# Recognition of ParE by a helical minibinder

The target was the plasmid stabilization system protein ParE from Prosthecobacter, a member of a family known from bacterial toxin–antitoxin systems.

Target sequence: MGAQVLILPLALADLEEAAEFYDEQEPGLGIEVYAFLKQCLLSLRQTAGLHRQKRGIYRYVVLGRFPYYSVYYRLEAGIALIAAVIDNRRDPQFNEDLLKSRF

The starting binder, 84 residues long: MKIKLSNKKKILIQKAVETGAILFFKYKSMGIPEDMAFKLSLRAAKKKFKKLDDDDDDDDDDDEVEEIIAERLAATLKFYDDIN

Modelled complex:
Amino acid sequence: MGAQVLILPLALADLEEAAEFYDEQEPGLGIEVYAFLKQCLLSLRQTAGLHRQKRGIYRYVVLGRFPYYSVYYRLEAGIALIAAVIDNRRDPQFNEDLLKSRF
Amino acid sequence: MKIKLSNKKKILIQKAVETGAILFFKYKSMGIPEDMAFKLSLRAAKKKFKKLDDDDDDDDDDDEVEEIIAERLAATLKFYDDIN
Repeated sequence: MGAQVLILPLALADLEEAAEFYDEQEPGLGIEVYAFLKQCLLSLRQTAGLHRQKRGIYRYVVLGRFPYYSVYYRLEAGIALIAAVIDNRRDPQFNEDLLKSRF
Repeated sequence: MKIKLSNKKKILIQKAVETGAILFFKYKSMGIPEDMAFKLSLRAAKKKFKKLDDDDDDDDDDDEVEEIIAERLAATLKFYDDIN
């Protein structure tokens, strides 16, 4: 049951960027979004492979308190390899270019 | 202070770390002790980076990049431990 969940270096930087964005709006909120997103990543232990995928790249659209992110990952040998945590509110062309570079 | 990495090298390092992480868990599933599994996976990540970075890049910073690969692989595996 379940996959091992690994966050790759650039995806970890994406989490940190998300936390910084919310801290600029309200000090302390960044910690909350970071903890929330970490729990979402942990849920992939149970749900990896069940999301929509194109050419082996899975997209998990985050719901709940901060429903603004998509987690992009590959599934290899029972490991969910998280390569990007994308803010869906950013320019779609920017996000597409970012994903092309990371995959 | 480490060298400043280009975006191209940051992406290649991420792909190298991905390769190492996959192999780390494969080696552990084969019963290889953790310290040896890390050493073998790091060697594979370094090979992957060199294969991907076969352009006309300056090789003078190879030792610094290899340290960064080791640091990033270790951090990836530590984050895994932290969320489990």

The site centered on the target's first strand, Q4 to I7, and the L8, P9 and L10 that follow it. Target I79 and L81 lay on one side, and a helical surface bearing K38, L41, L42 and R45 on the other. The binder faced this site with helices 1 and 3.

Every structure and binding effect described here was computed, and none was measured. Each design was made from the best one so far, the parent, and compared with it.

## Helix 1 and the surface around target L8

With E18->D, predicted affinity fell. The binder's E18 had rested against target L8 and L81 and formed a salt bridge with R74, whereas the aspartate design could not be placed reliably on the target. Aspartate keeps the charge but is one methylene shorter, which suggests that reach mattered in this parent. The starting binder was retained.

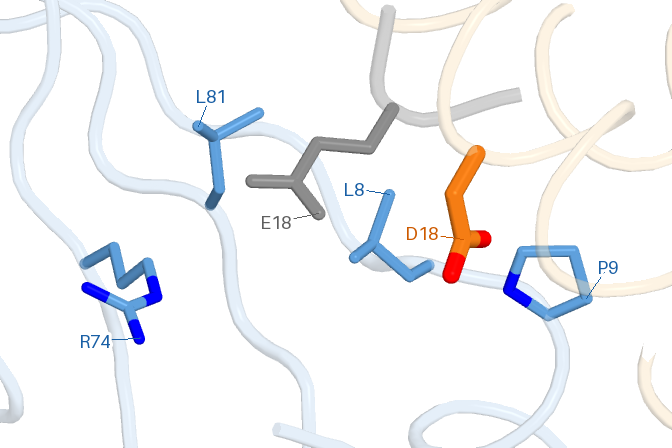
E18->D near target L8, P9, R74 and L81, with the old side chain gray, the new one orange and target residues blue. Here and below, any dashes link polar atoms that lie close in one sampled model; the discussion ignores those that don't recur across predictions.

The pair K15->L and E18->K also lowered predicted affinity and was discarded. Binder K15 had only grazed the target's C-terminal S101, R102 and F103, while lysine at 18 reversed a charge that had paired with target R74. Repulsion was a possible cause, but the binding mode was uncertain and the two mutations could not be separated.

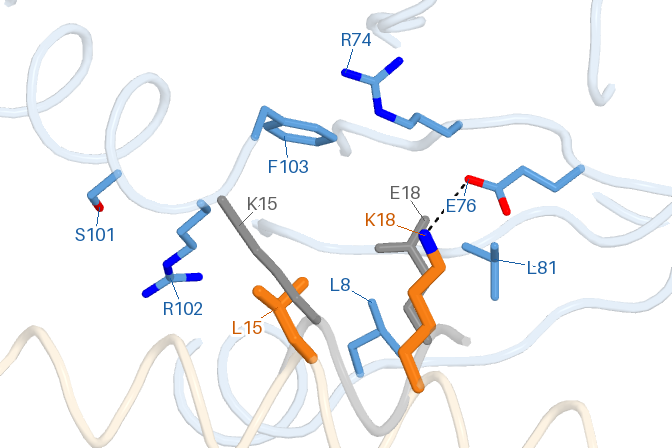
K15->L and E18->K with target L8, R74, E76, L81 and S101 to F103.

Computed binding went down with Q14->W and R72->S, and neither was kept. Binder Q14 had lain along target L8, P9 and L10, hydrogen bonding to the backbone of L10 and A83, and binder R72 had touched P9. No dependable complex emerged. Changing both neighbors of the proline at once may have unsettled that region.

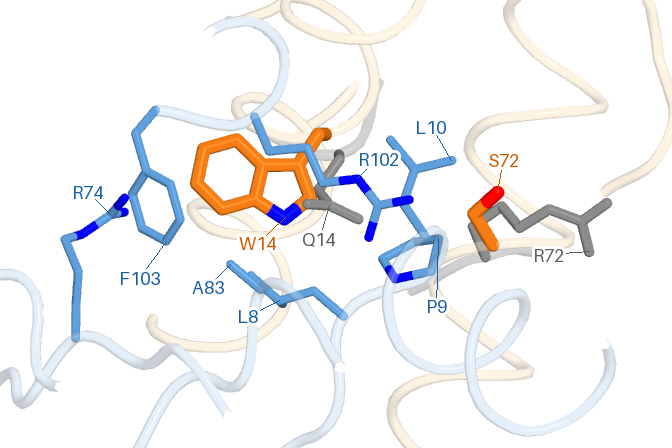
Q14->W and R72->S around target L8, P9, L10 and A83.

K15->N left predicted affinity about the same, so the parent stood. The lysine's glancing contact with the target's C-terminus gave way to an asparagine with no lasting partner, and binder F25 lost touch with target Q4. Position 15 appeared to contribute little.

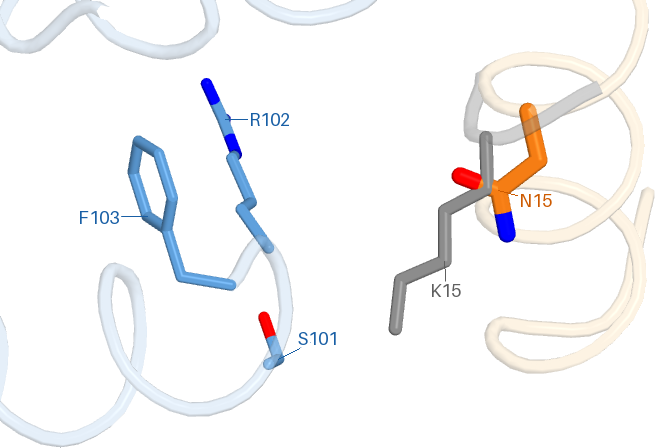
K15->N beside target S101, R102 and F103.

For K10->R with E18->I, predicted affinity was lower, and the pair was dropped. Binder K10 had merely brushed target L10, and arginine preserved its charge. Isoleucine at 18 could not pair with target R74, making it the likelier cause, though neither mutation was isolated and the complex was poorly defined.

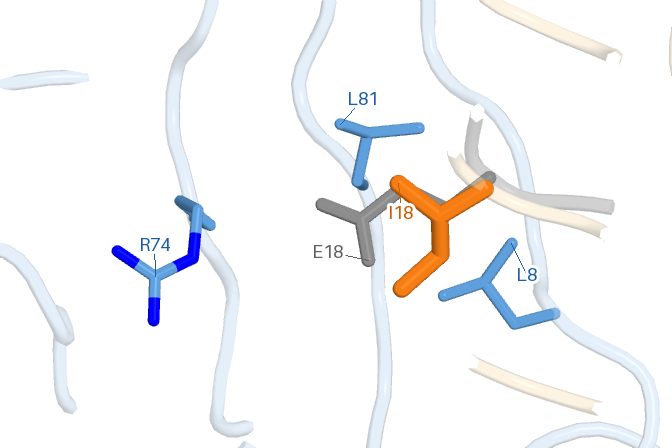
E18->I near target L8, R74 and L81.

Combining K15->Y with V17->E made computed binding go down, and the parent was unchanged. Binder K15 was peripheral, but V17 had sat against target P9. A proline ring offers a carboxylate no partner, so the glutamate may have been costly. Without a trustworthy model of the complex, the tyrosine could not be excluded.

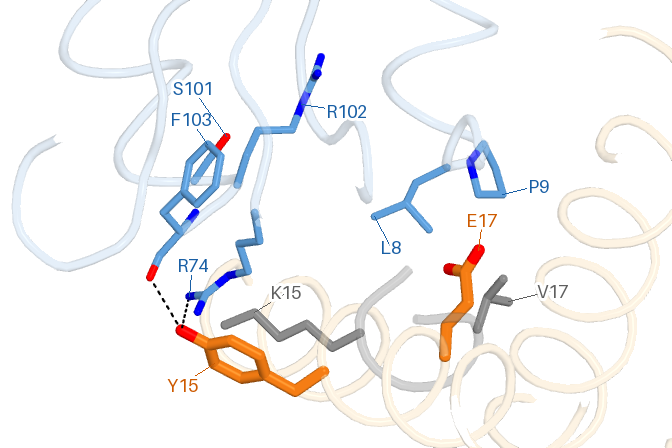
K15->Y and V17->E with target L8, P9, R74 and S101 to F103.

Predicted affinity fell for Q14->N with A21->R, which were not carried forward. The first shortened the binder's amide side chain along target L8 to L10. The second put a long, charged residue where alanine had just reached target L6. Either lost reach or crowding could have been responsible, and the design had no well-defined placement.

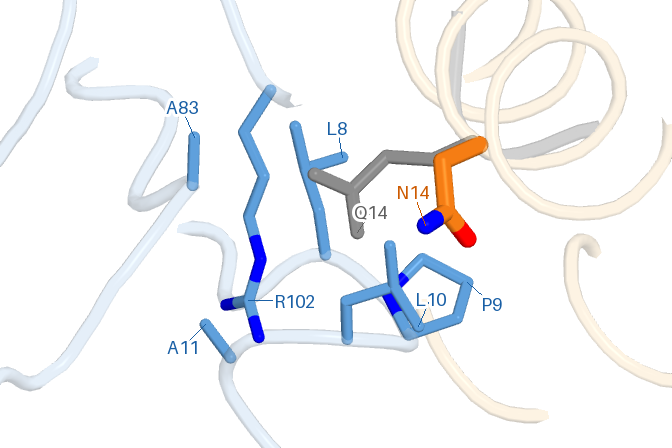
Q14->N, overlaid on the parent's pose, with target L8 to A11, A83 and R102.

E18->L with R72->K gave lower predicted affinity and was set aside. Leucine gave up the salt bridge to target R74, and lysine replaced the arginine lying against target P9. The resulting model was too uncertain to show which change mattered.

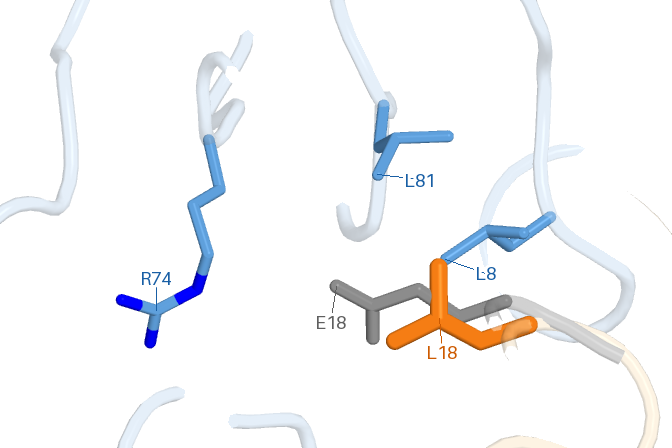
E18->L near target L8, R74 and L81.

With I11->F and E18->F, computed binding went down, leaving the starting binder as parent. Aromatic rings replaced the isoleucine beside target S101 and the glutamate beside L8, L81 and R74, and again no convincing arrangement was found. Such frequent loss of a defined complex suggested that this parent held its position only marginally.

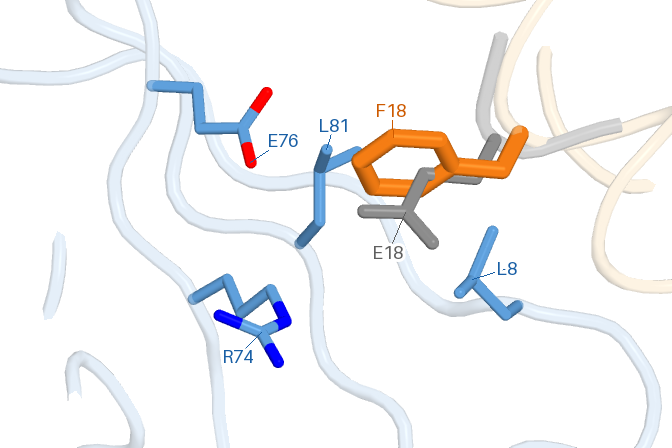
E18->F near target L8, R74, E76 and L81.

## Helices 1 and 3 along the target's first strand

When I22->L was joined by T76->V, predicted affinity rose sharply, and this design became the parent. Binder T76 had only skimmed target L6, I7, L8 and P9, whereas valine settled against all of them. Valine resembles threonine in shape but has a methyl in place of the hydroxyl, which suits a nonpolar surface.

At binder position 22, leucine made lighter contact with target L81 than isoleucine had. Binder A21 closed onto target L6, while the F25 contact with target Q4, the Y80 contact with L6 and the N84 hydrogen bond to R45 were lost. The contacts pointed to V76 as the source of the gain, but it was never tested alone.

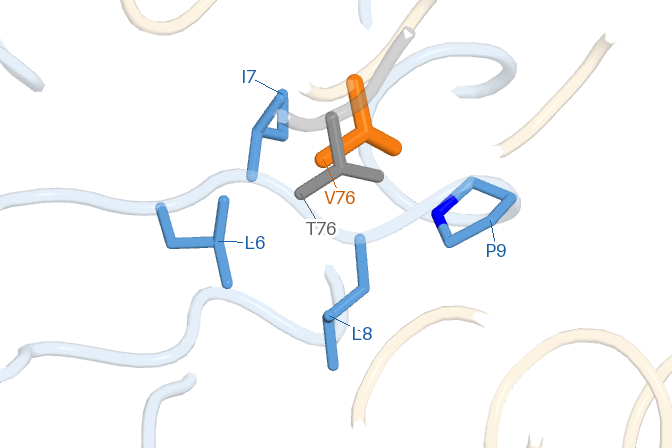
T76->V against target L6, I7, L8 and P9.

Predicted affinity was much lower with V17->I and I83->F, and both were discarded. Binder position 17 still met target P9. At 83, the phenylalanine spread beyond target V5 to I7, K38, L41 and L42, but binder V76 came away from target I7 and L8. The ring may have wedged helix 3 out of place, although the isoleucine at 17 could also have contributed. A residue that touches more of the target need not improve the whole fit.

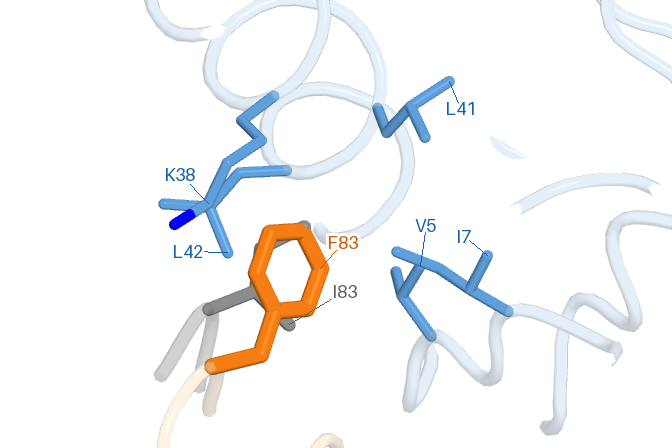
I83->F among target V5, I7, K38, L41 and L42.

I11->V with V76->E sent computed binding far down, and the parent was kept. Binder I11 had touched target S101 and R102, and V76 had covered L6 to P9. The design had no reliable placement. Burying a carboxylate against that nonpolar stretch would cost it its hydration, probably a greater penalty than trimming I11.

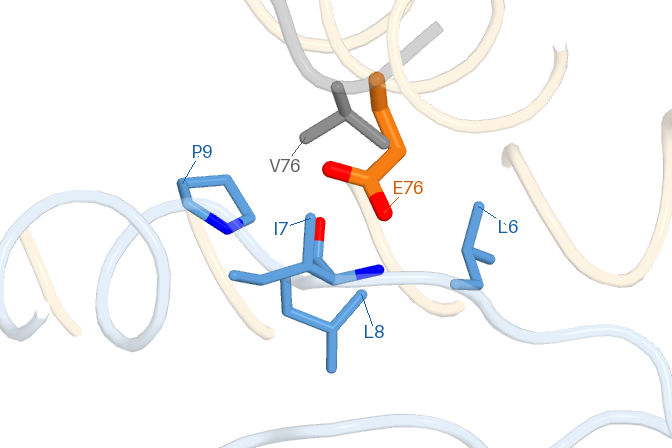
V76->E against target L6, I7, L8 and P9.

E18->L, alone on this parent, left predicted affinity essentially unchanged and was not adopted. The glutamate had touched target L8 and paired with R74, but it also lay near the like charge of target E76. Leucine lost both the attraction and the repulsion and lay against L8 and L81. Elsewhere, binder D82 gained a salt bridge to target K38, and V76 lost L8. These changes may have canceled, and the R74 bridge was evidently dispensable in this setting.

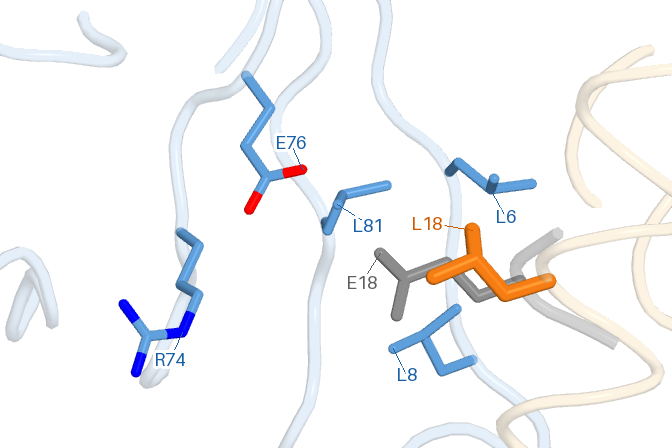
E18->L with target L6, L8, R74, E76 and L81.

F25->V raised predicted affinity and supplied the next parent. The phenylalanine had leaned on target L6, while valine only lightly approached Q4, L6 and I79. Binder L22 now met target L81, D82 paired with K38, and N84 reached Q4, although V76 lost L6. The benefit was probably indirect, with the smaller side chain letting the helices seat differently.

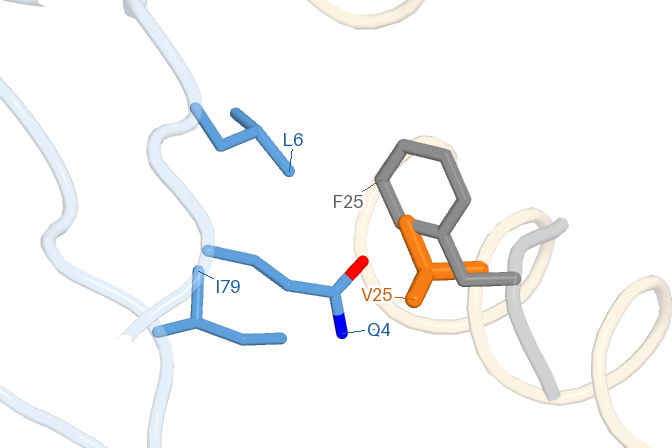
F25->V near target Q4, L6 and I79.

## The flanks of the strand and the target's helices

Computed binding hardly moved with L22->V and R72->E, so the parent stayed. Valine loosened the contact with target L81, while glutamate lay against target P9 as arginine had. Binder V25 gained target L6, and I83 traded L41 and L42 for K38, while N84 lost Q4. Tolerance of the charge reversal suggested that the proline contact did not depend on charge.

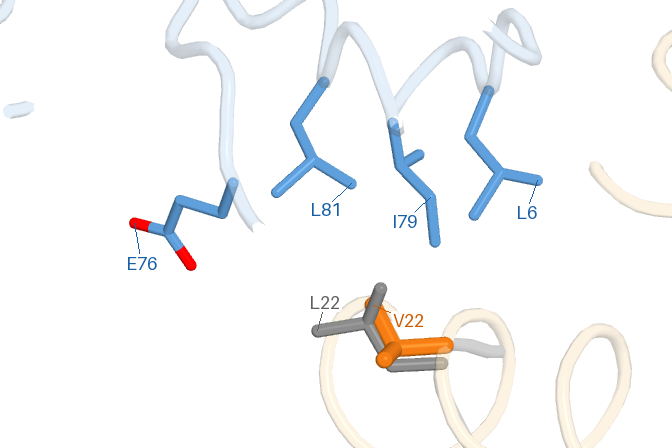
L22->V near target L6, E76, I79 and L81.

Predicted affinity was higher with Q14->Y and F79->L, and both passed into a new parent. Tyrosine lay against target P9 and L10, giving up the glutamine's L8 contact and backbone hydrogen bond. Leucine kept target I7 and K38 but released L12, L15 and L41.

Binder R72 now formed a salt bridge with target E16, E18 reached P9, and V25 met L6. The E18 bridge to target R74 disappeared, as did the I11 contacts with the target's C-terminus. An aromatic ring often sits well on proline, and less bulk at 79 may have eased the fit, but neither mutation could be credited alone.

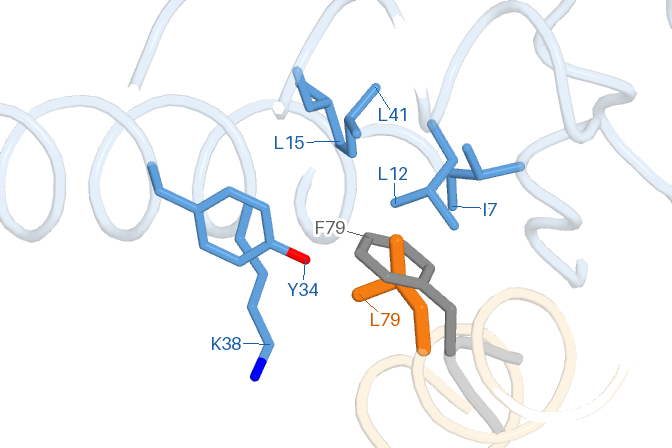
F79->L among target I7, L12, L15, Y34, K38 and L41.

D82->E made no appreciable difference to predicted affinity, and the aspartate was retained. Both acids lay against target K38 and formed a salt bridge with it. The flexible lysine could presumably accommodate either length.

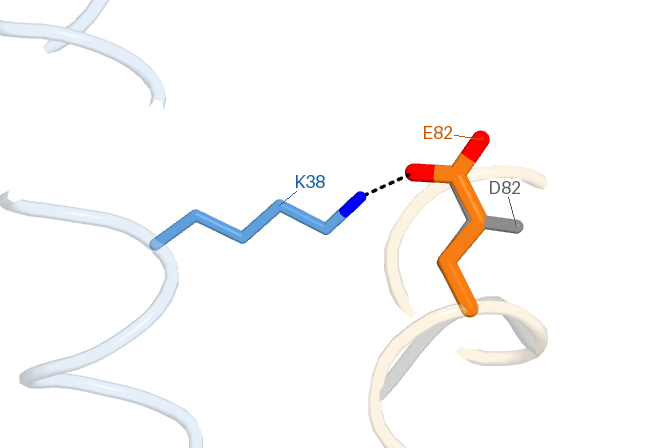
D82->E beside target K38.

With I83->K, predicted affinity fell steeply, and the parent remained. Isoleucine had nestled against target V5, L42 and R45. Lysine kept only the backbone hydrogen bond to R45. Binder D82 also lost its bridge to target K38 and A21 left L6, while Y14 gained target A13 and L79 gained L12. The likely cause was the loss of a compact nonpolar side chain, compounded by a positive charge near target K38 and R45.

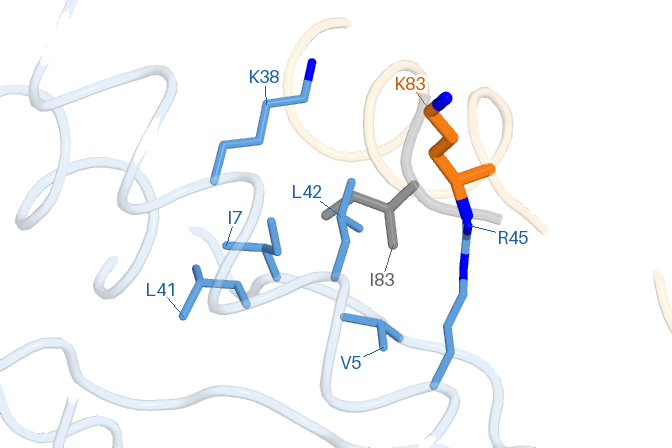
I83->K among target V5, I7, K38, L41, L42 and R45.

## The assembled interface

The best design carried Q14->Y, I22->L, F25->V, T76->V and F79->L. Its predicted affinity was far higher than that of the starting binder, and its interface was modelled with confidence.

Its sequence: MKIKLSNKKKILIYKAVETGALLFVKYKSMGIPEDMAFKLSLRAAKKKFKKLDDDDDDDDDDDEVEEIIAERLAAVLKLYDDIN

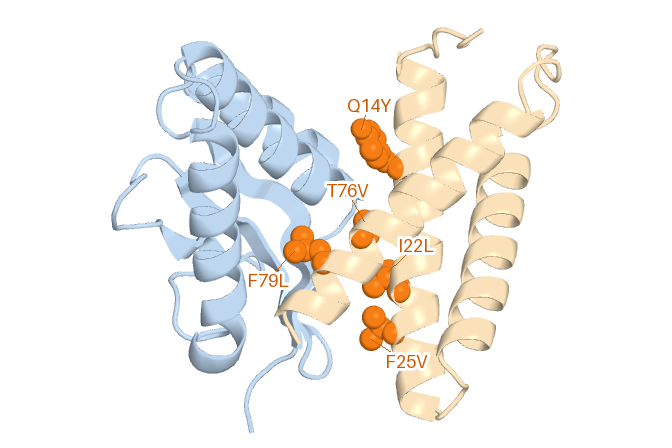
The final complex, with the target pale blue, the binder pale orange and side chains that differ from the start shown as orange spheres.

The predictions favored nonpolar side chains of modest size along the target's first strand. Binder V17 and V76 met target P9, A21 and V25 met L6, and L22 met L81. Binder L79 lay against target I7 and K38, and I83 against V5, L42 and R45. Aromatic residues suited other positions, with binder Y14 on target P9 and L10, and Y80 along Q4 to L6, hydrogen bonded to Q4.

Polar contacts completed the interface. Binder R72 paired with target E16, N84 bonded to the backbone of V5, and either acid at 82 paired with K38. Binder positions 15, 18 and 72 each tolerated a change of chemistry in at least one parent.

The clearest things to avoid, by these predictions, were lysine at binder position 83 and, relative to valine, phenylalanine at 25. Aspartate at 18 was disfavored in the starting binder. Evidence from paired mutations also argued against charged residues at 17, 21 and 76, and against an aromatic ring at 83.